The target is a DUF4176 domain-containing protein from Eubacteriales.

Target sequence: MRIMNQKVEHKRYGIGTIFVLKGKKVYVAFGKLYGDMAFPYPKVFEGDMKLVNQELQEELMEELA

Starting antibody Fv, numbered sequentially along each chain: VH: QVQLVQSGAEVKKPGSSVKVSCKASGYDFIFYSIEWVRQAPGQGLEWMGIIYPAAGDIDYNQRFKGRVTITADESTSTAYMELSSLRSEDTAVYYCARKIFDNGELDNLWGQGTLVTVSS VL: DIVMTQTPLSLSVTPGQPASISCRSSQSVADDIGYNNLHWYLQKPGQSPQLLIYEASNRASGVPDRFSGSGSGTDFTLKISRVEAEDVGVYYCMQRRQYPPTFGQGTKLEIK

Predicted structure:
């Protein structure tokens, strides 16, 4: 699945951009206030974070099912 | 070994510039931001700025008013901090530190520090 | 800038006794959902700073459980339940709520 450079929305940190997907982690840039963060991939997408692109979010959820 | 190794001590004259390097090893350089913090002899810590290597975003403490330039070279996994128009008050140990929040946990590792002495 | 004020600036503790360090901020360091962007560092003699506590109360990896942090908003406390010789150094609080991040002036801990 192609999620590199996609926008995400996190419940705490708001809008960010995926810049690295490696191993079991996804790395997201949230801008100057919050900075760069790592999350467990794909598990973070079952809870506090979602892809802004709804079609890709639906594809991701189907692959997790 | 995960580490940040900084360049060696420097003695500088007022009005000159210094460029301190910070070489990362044992991890992927673009995953972490690099901050710079200095400490004058016998004094506390002062945050200077941060670079986000993947995006190239940089933020500076405005207290330095354009005297600080922070860069990164991804091919060598090295961050740089250059301080210009040096004054005696800039005598300090300069630290680099990497930062990330990993699933809510702060990971913040510091380099060994670089002493910059500014004297006439 | 957010000013961070530590008290005391110096303390001397008998080994095995508790220690407590206060950190106050000039304005709230809590984010919009209530997390405190307040961190504690220890700088041992001759060493670089190392992270002890993040977000007011969470111990960093490898930090002994005799270290604990508490507080919210503008008032924070670092406690050491039983001071050991390896705990000597200077303790700093730091806020990351607002740029530039700022440190307290430090608290030097010595062994009697």
């Amino acid at each position: 699945m192609r999620i590199m450079n996609q926008k995400v929305e996190h419940k705490r940190y708001g809008i960010g951009t995926i810049f690295v997907l490696k191993g079991k982690k996804v790395y997201v840039a949230f801008g100057k206030l919050y900075g760069d963060m790592a999350f467990p991939y794909p598990k973070v997408f079952e809870g506090d974070m979602k892809l802004v692109n709804q079609e890709l979010q639906e594809e991701l959820m189907e692959e997790l099912a | 070994q995960v580490q940040l190794v900084q360049s060696g001590a420097e003695v500088k004259k007022p009005g000159s510039s210094v460029k301190v390097s910070c070489k990362a090893s044992g991890y992927d350089f673009i995953f972490y931001s690099i901050e710079w913090v200095r400490q004058a002899p016998g004094q506390g810590l002062e945050w200077m700025g941060i670079i986000y290597p993947a995006a190239g975003d940089i933020d500076y403490n405005q207290r330095f008013k354009g005297r600080v330039t922070i860069t990164a070279d991804e091919s060598t996994s090295t961050a740089y901090m250059e301080l210009s128009s040096l004054r005696s008050e800039d005598t300090a140990v300069y630290y680099c530190a990497r930062k990330i929040f990993d699933n809510g946990e702060l990971d913040n590792l510091w380099g060994q520090g670089t002493l910059v002495t500014v004297s006439s | 800038d957010i000013v961070m004020t530590q008290t005391p600036l110096s303390l001397s503790v008998t080994p095995g006794q508790p220690a407590s360090i206060s950190c106050r901020s000039s304005q709230s360091v809590a984010d919009d959902i209530g997390y405190n962007n307040l961190h504690w560092y220890l700088q041992k003699p001759g060493q670089s700073p190392q992270l002890l506590i993040y977000e007011a109360s969470n111990r960093a990896s490898g930090v002994p459980d005799r270290f604990s942090g508490s507080g919210s908003g503008t008032d924070f406390t670092l406690k050491i339940s039983r001071v050991e010789a390896e705990d000597v150094g200077v303790y700093y609080c730091m806020q990351r709520r607002q740029y530039p991040p700022t440190f307290g002036q430090g608290t030097k801990l010595e062994i009697k």

All structures and effects on binding described here are computed predictions, not measurements.

The first mutant is heavy-chain Ile100Asn/Phe101Tyr, in CDR-H3. Ile100 lies against target Tyr27, Asp36 and Met37, while Phe101 rests on Met37 and shares a backbone hydrogen bond with Ala38. The pair is predicted to weaken binding, and no reliable pose emerges. Added polarity may suit this largely hydrophobic patch poorly, though neither change is tested alone.

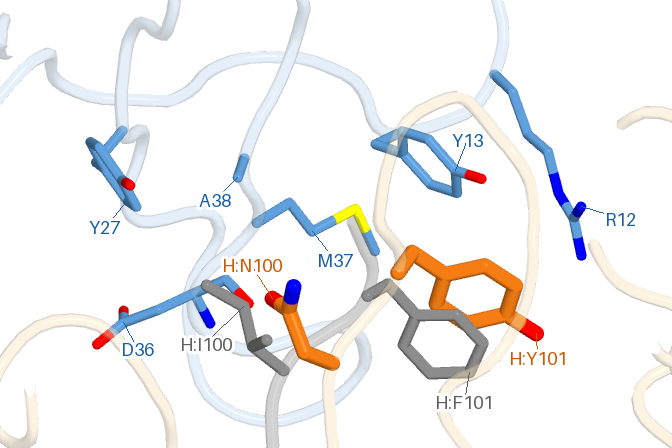
Heavy-chain Ile100Asn/Phe101Tyr, with old side chains in gray, new ones in orange and target residues, including Tyr27, Asp36 and Met37, in blue. Here and below, any dashes link polar atoms that lie close in one sampled model; the description keeps to bonds found in a majority of the models.

Heavy-chain Phe31Trp enlarges a CDR-H1 ring that contacts Val20, Lys22 and Tyr27 on the target's strands. Predicted binding weakens. The antibody cannot be placed with confidence, so crowding by the indole is only a guess.

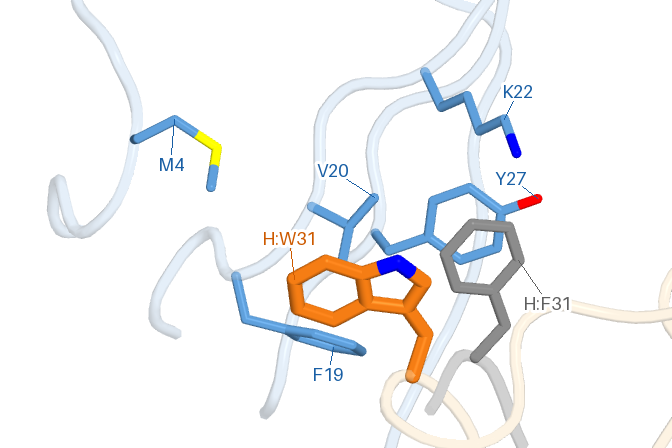
Heavy-chain Phe31Trp, laid onto the earlier design's pose, near target Val20, Lys22 and Tyr27.

In CDR-L1, light-chain Tyr35Glu replaces a ring lying against target Arg12 with an acid. This is predicted to weaken binding and leaves the pose uncertain. Arg12 already pairs with light-chain Asp31 and Glu55, so it probably gains more from an aromatic face than from a third carboxylate.

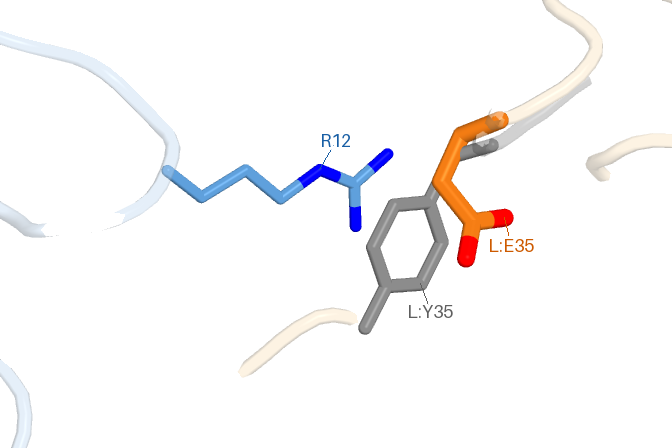
Light-chain Tyr35Glu beside target Arg12.

Heavy-chain Phe31Gln comes with light-chain Asp31Glu, altering both the ring on target Val20, Lys22 and Tyr27 and a salt bridge to Arg12. Binding is expected to weaken. There is no dependable structure, and either the lost hydrophobic surface or the longer acid could be responsible.

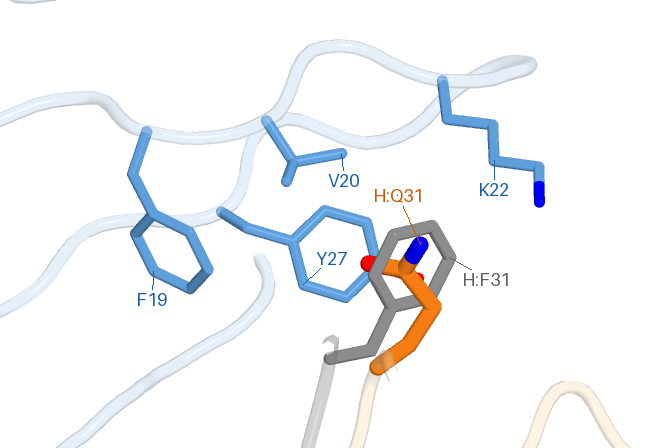
Heavy-chain Phe31Gln near target Val20, Lys22 and Tyr27.

The next mutant joins heavy-chain Asn103Gly to light-chain Asp31Ile. Asn103 bonds backbone to backbone with target Ala38 and touches Pro40, and Asp31 pairs with target Arg12. Together the changes are predicted to weaken binding, with no settled pose. Isoleucine cannot form the salt bridge and glycine may loosen CDR-H3, but their effects cannot be separated.

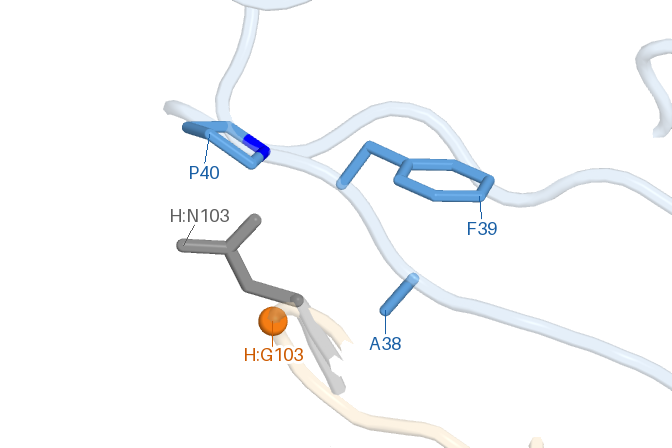
Heavy-chain Asn103Gly alongside target Ala38, Phe39 and Pro40.

Heavy-chain Phe31Asp puts a short acid where the ring meets target Val20, Lys22 and Tyr27. The prediction is weaker binding, and the geometry is unresolved. Any attraction to Lys22 presumably fails to repay the cost of setting a charge against valine and tyrosine.

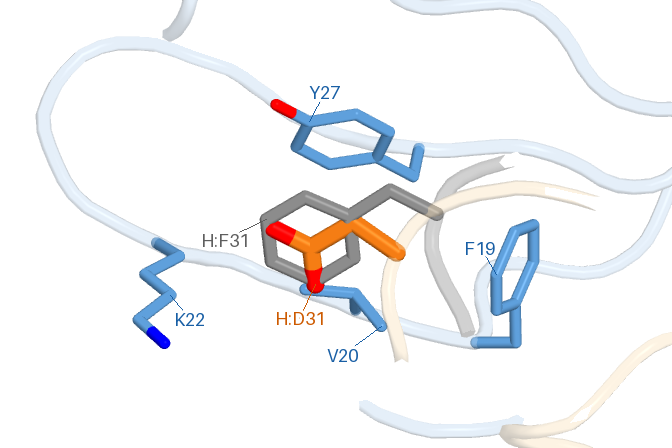
Heavy-chain Phe31Asp with target Phe19, Val20, Lys22 and Tyr27.

Heavy-chain Ile30Phe/Phe101Leu alters a CDR-H1 residue that grazes target Phe19 and Val20, along with the CDR-H3 residue that meets Met37 and the Ala38 backbone. This mutant is predicted to weaken binding. Without a trustworthy pose, the contacts offer no explanation.

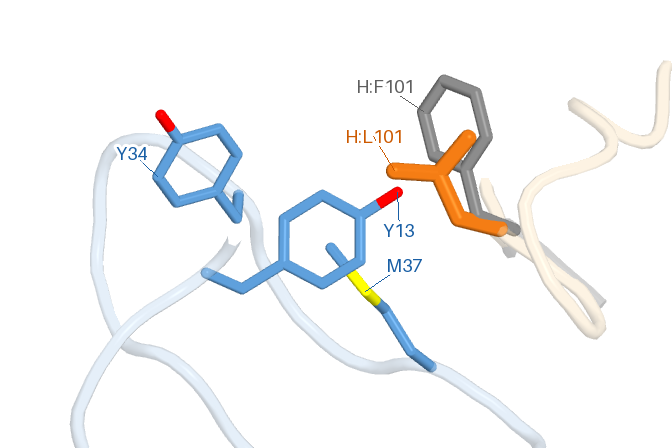
Heavy-chain Phe101Leu among target Tyr13, Tyr34 and Met37.

Light-chain Asn37Leu exchanges a CDR-L1 amide that only brushes target Arg12 for a hydrocarbon of similar size. It is predicted to strengthen binding greatly, and the mutant becomes the current lead. Leu37 packs against target Leu33, and light-chain Asp31 gains a hydrogen bond to target Tyr34. The leucine pair likely buries hydrophobic surface and helps seat CDR-L1 against this target loop.

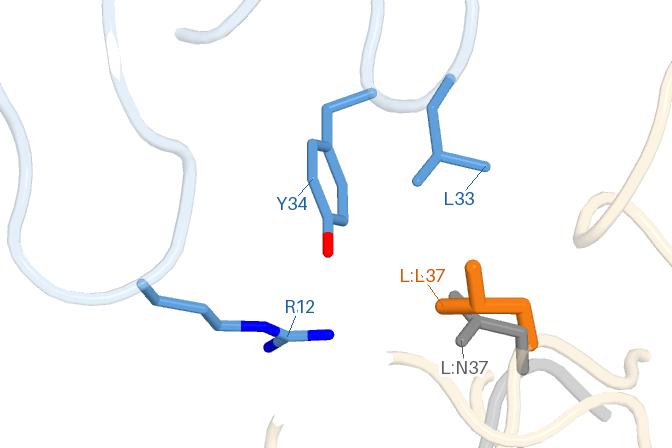
Light-chain Asn37Leu near target Arg12, Leu33 and Tyr34.

On that background, light-chain Arg97Lys shortens a CDR-L3 side chain in marginal contact with target Leu33. Modelled binding is weaker than in the current lead. Lysine keeps both the charge and the faint contact, so the interface does not explain the loss.

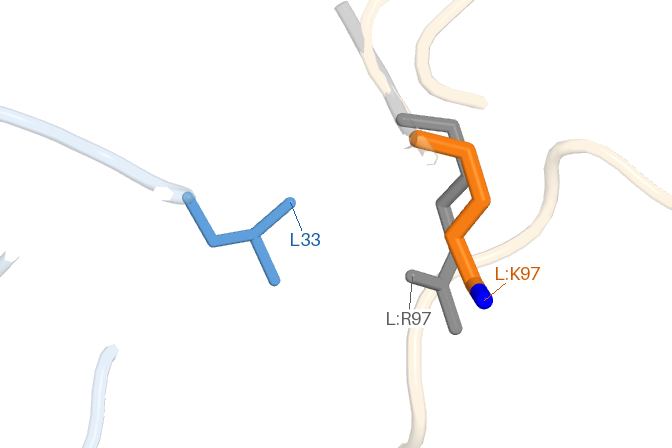
Light-chain Arg97Lys beside target Leu33.

Light-chain Arg96Leu/Tyr99Glu also falls in CDR-L3, where Arg96 skims target Leu33 and Tyr99 lies along target Lys32, hydrogen bonding to its backbone. The pair is predicted to weaken binding sharply, and the pose becomes unreliable. Glutamate lacks both the ring and the hydroxyl donor of tyrosine, a plausible cause, although losing the arginine may matter too.

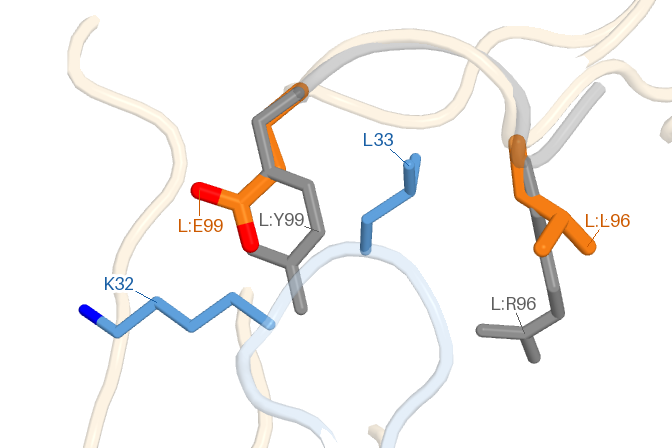
Light-chain Arg96Leu/Tyr99Glu with target Lys32 and Leu33.

Heavy-chain Lys99Val/Phe101Leu replaces a lysine at the edge of target Tyr34 and Gly35, plus the ring on Met37. A large drop in predicted binding follows. Leu101 keeps the Met37 contact and the backbone bond to Ala38, but Val99 makes no consistent contact. Heavy-chain Tyr52 also loses target Asp36, and light-chain Leu37 loses target Leu33, suggesting that this part of CDR-H3 helps position the neighboring loops.

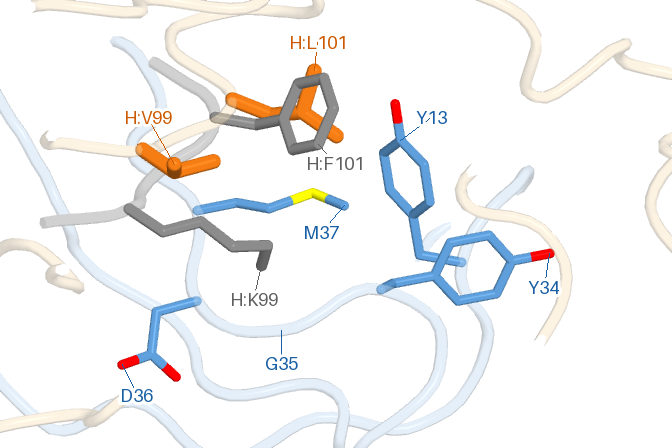
Heavy-chain Lys99Val/Phe101Leu near target Tyr34, Gly35, Asp36 and Met37.

Heavy-chain Phe31Leu trades the ring on target Val20, Lys22 and Tyr27 for a branched aliphatic group. The change is predicted to strengthen binding substantially and joins light-chain Leu37 in the current lead. Leu31 holds Val20 and Tyr27 but gives up Lys22, and a salt bridge from heavy-chain Asp59 to target Lys32 disappears. Those losses do not account for a gain; perhaps a compact hydrophobe simply fits this patch better.

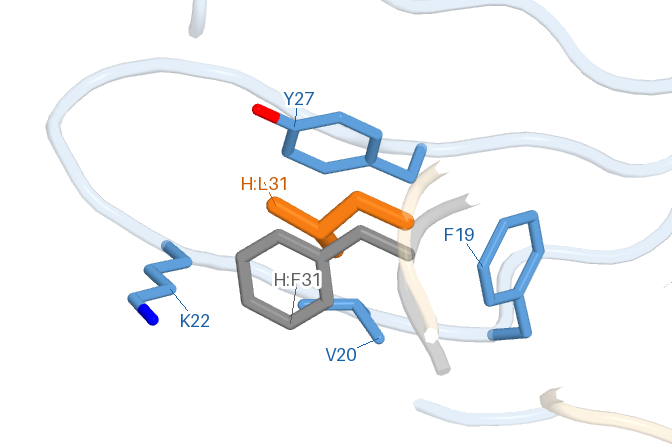
Heavy-chain Phe31Leu beside target Phe19, Val20, Lys22 and Tyr27.

Heavy-chain Leu31Tyr then sets a phenol where leucine meets target Val20 and Tyr27. Computed binding weakens markedly. Tyr31 touches both and reaches Lys22, but heavy-chain Ile100 loses its contact with target Tyr27. A bulky ring here may interfere with how CDR-H3 sits on that shared tyrosine.

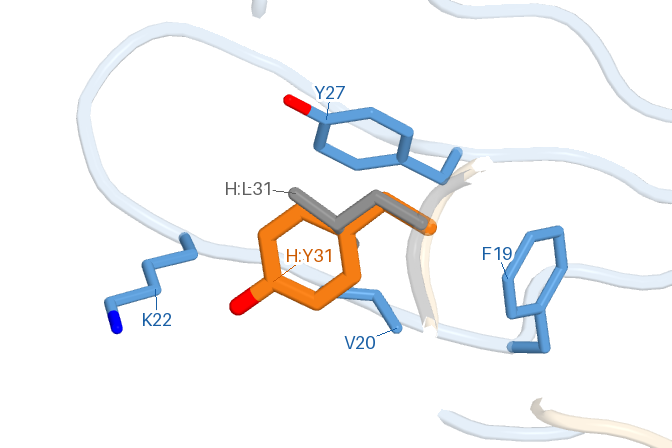
Heavy-chain Leu31Tyr near target Val20, Lys22 and Tyr27.

In heavy-chain Ala55Glu/Ile100Leu, the CDR-H2 alanine has no regular partner, while the isoleucine contacts target Tyr27 and Met37 in the current lead. The combination is predicted to strengthen binding, and both changes are carried forward. Glu55 reaches target Ala29, despite lying near the like charge of Asp36, and Leu100 covers Tyr27, Asp36 and Met37. The extra packing probably helps, but neither change can be credited alone.

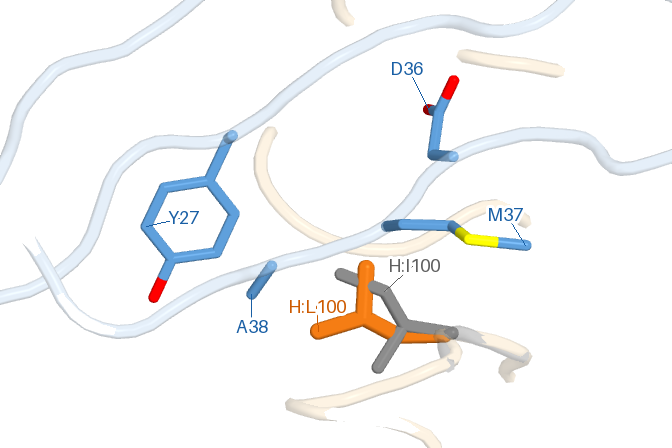
Heavy-chain Ile100Leu with target Tyr27, Asp36, Met37 and Ala38.

Heavy-chain Glu55Tyr/Leu100Ile removes the acid beside target Ala29 and Asp36 and restores isoleucine against Tyr27, Asp36 and Met37. Predicted binding is essentially unchanged, so the current lead stays. Tyr55 contacts target Phe19, Ala29 and Asp36, hydrogen bonding to the last, and Ile100 keeps the partners of leucine. The changes may offset each other, or both may be nearly neutral.

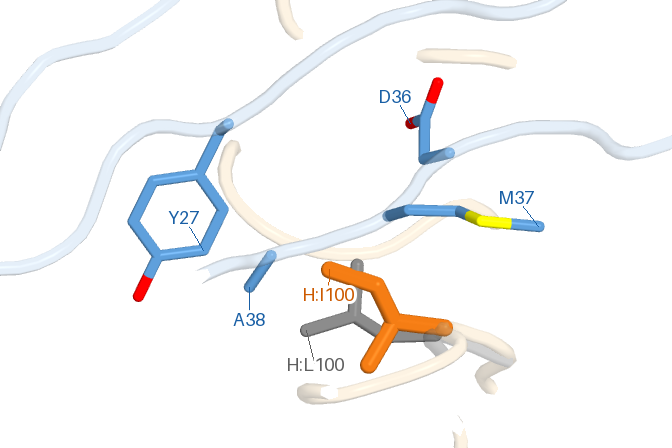
Heavy-chain Leu100Ile with target Tyr27, Asp36, Met37 and Ala38.

Light-chain Glu55Asp shortens the CDR-L2 acid paired with target Arg12. It makes little difference to predicted binding and is not kept. The salt bridge survives, suggesting that either length can deliver the charge.

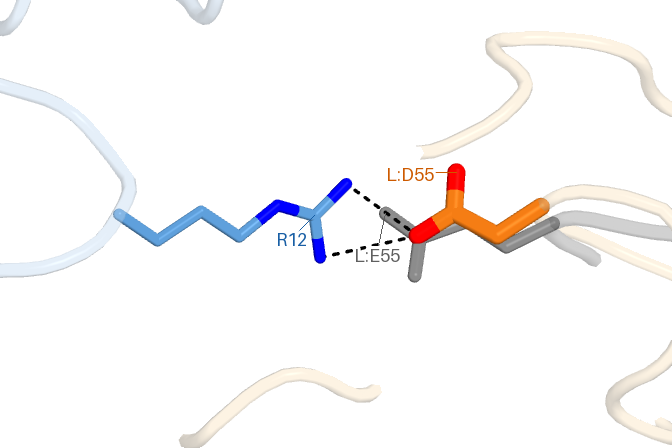
Light-chain Glu55Asp beside target Arg12.

Heavy-chain Asn103Asp adds a charge to the residue that meets target Pro40 and the Ala38 backbone. Binding is expected to stay about the same, and the current lead keeps asparagine. Aspartate preserves both contacts, probably because its shape is similar and the hydrogen bond uses the main chain.

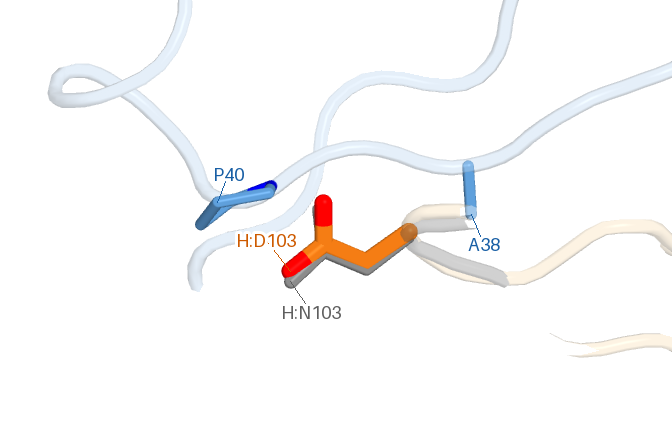
Heavy-chain Asn103Asp near target Ala38 and Pro40.

The best design of the series carries light-chain Asn37Leu and heavy-chain Phe31Leu/Ala55Glu/Ile100Leu. It is predicted to bind far more strongly than the start, with a confidently modelled interface.

Final sequence: VH: QVQLVQSGAEVKKPGSSVKVSCKASGYDFILYSIEWVRQAPGQGLEWMGIIYPAEGDIDYNQRFKGRVTITADESTSTAYMELSSLRSEDTAVYYCARKLFDNGELDNLWGQGTLVTVSS VL: DIVMTQTPLSLSVTPGQPASISCRSSQSVADDIGYNLLHWYLQKPGQSPQLLIYEASNRASGVPDRFSGSGSGTDFTLKISRVEAEDVGVYYCMQRRQYPPTFGQGTKLEIK

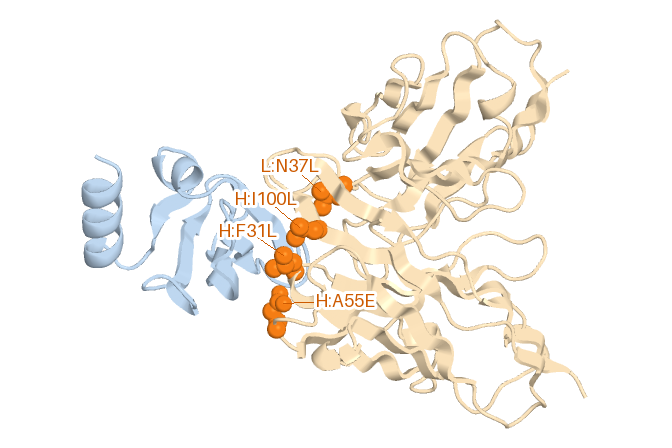
The whole final complex, with the target pale blue, the antibody pale orange and side chains that differ from the start as orange spheres.

Against this target, the predictions favor medium-sized hydrophobic side chains at three places: light-chain 37 against target Leu33, heavy-chain 31 against Val20 and Tyr27, and heavy-chain 100 against Tyr27 and Met37. Single changes support leucine at the first two, while leucine or isoleucine can serve at the third. At heavy-chain 55, the best-ranked combinations have a side chain long enough to reach target Ala29, either glutamate or tyrosine. Heavy-chain Phe101 and Asn103 pair their backbones with the target strand around Ala38, and aspartate is tolerated at 103.

Around these contacts, the favored models meet the target's basic residues with acids and tyrosines. Target Arg12 takes light-chain Asp31, Tyr35 and either acid at 55, while Lys32 takes light-chain Tyr99. Target Lys22 and Lys25 pair with heavy-chain Asp28 and Asp102, neither of which is varied here. The predictions argue against aromatic rings or aspartate at heavy-chain 31, glutamate at light-chain 35 and lysine at light-chain 97. On the less direct evidence of paired changes, they also discourage asparagine at heavy-chain 100 and replacing heavy-chain Lys99 or Phe101, or light-chain Asp31, Arg96 or Tyr99.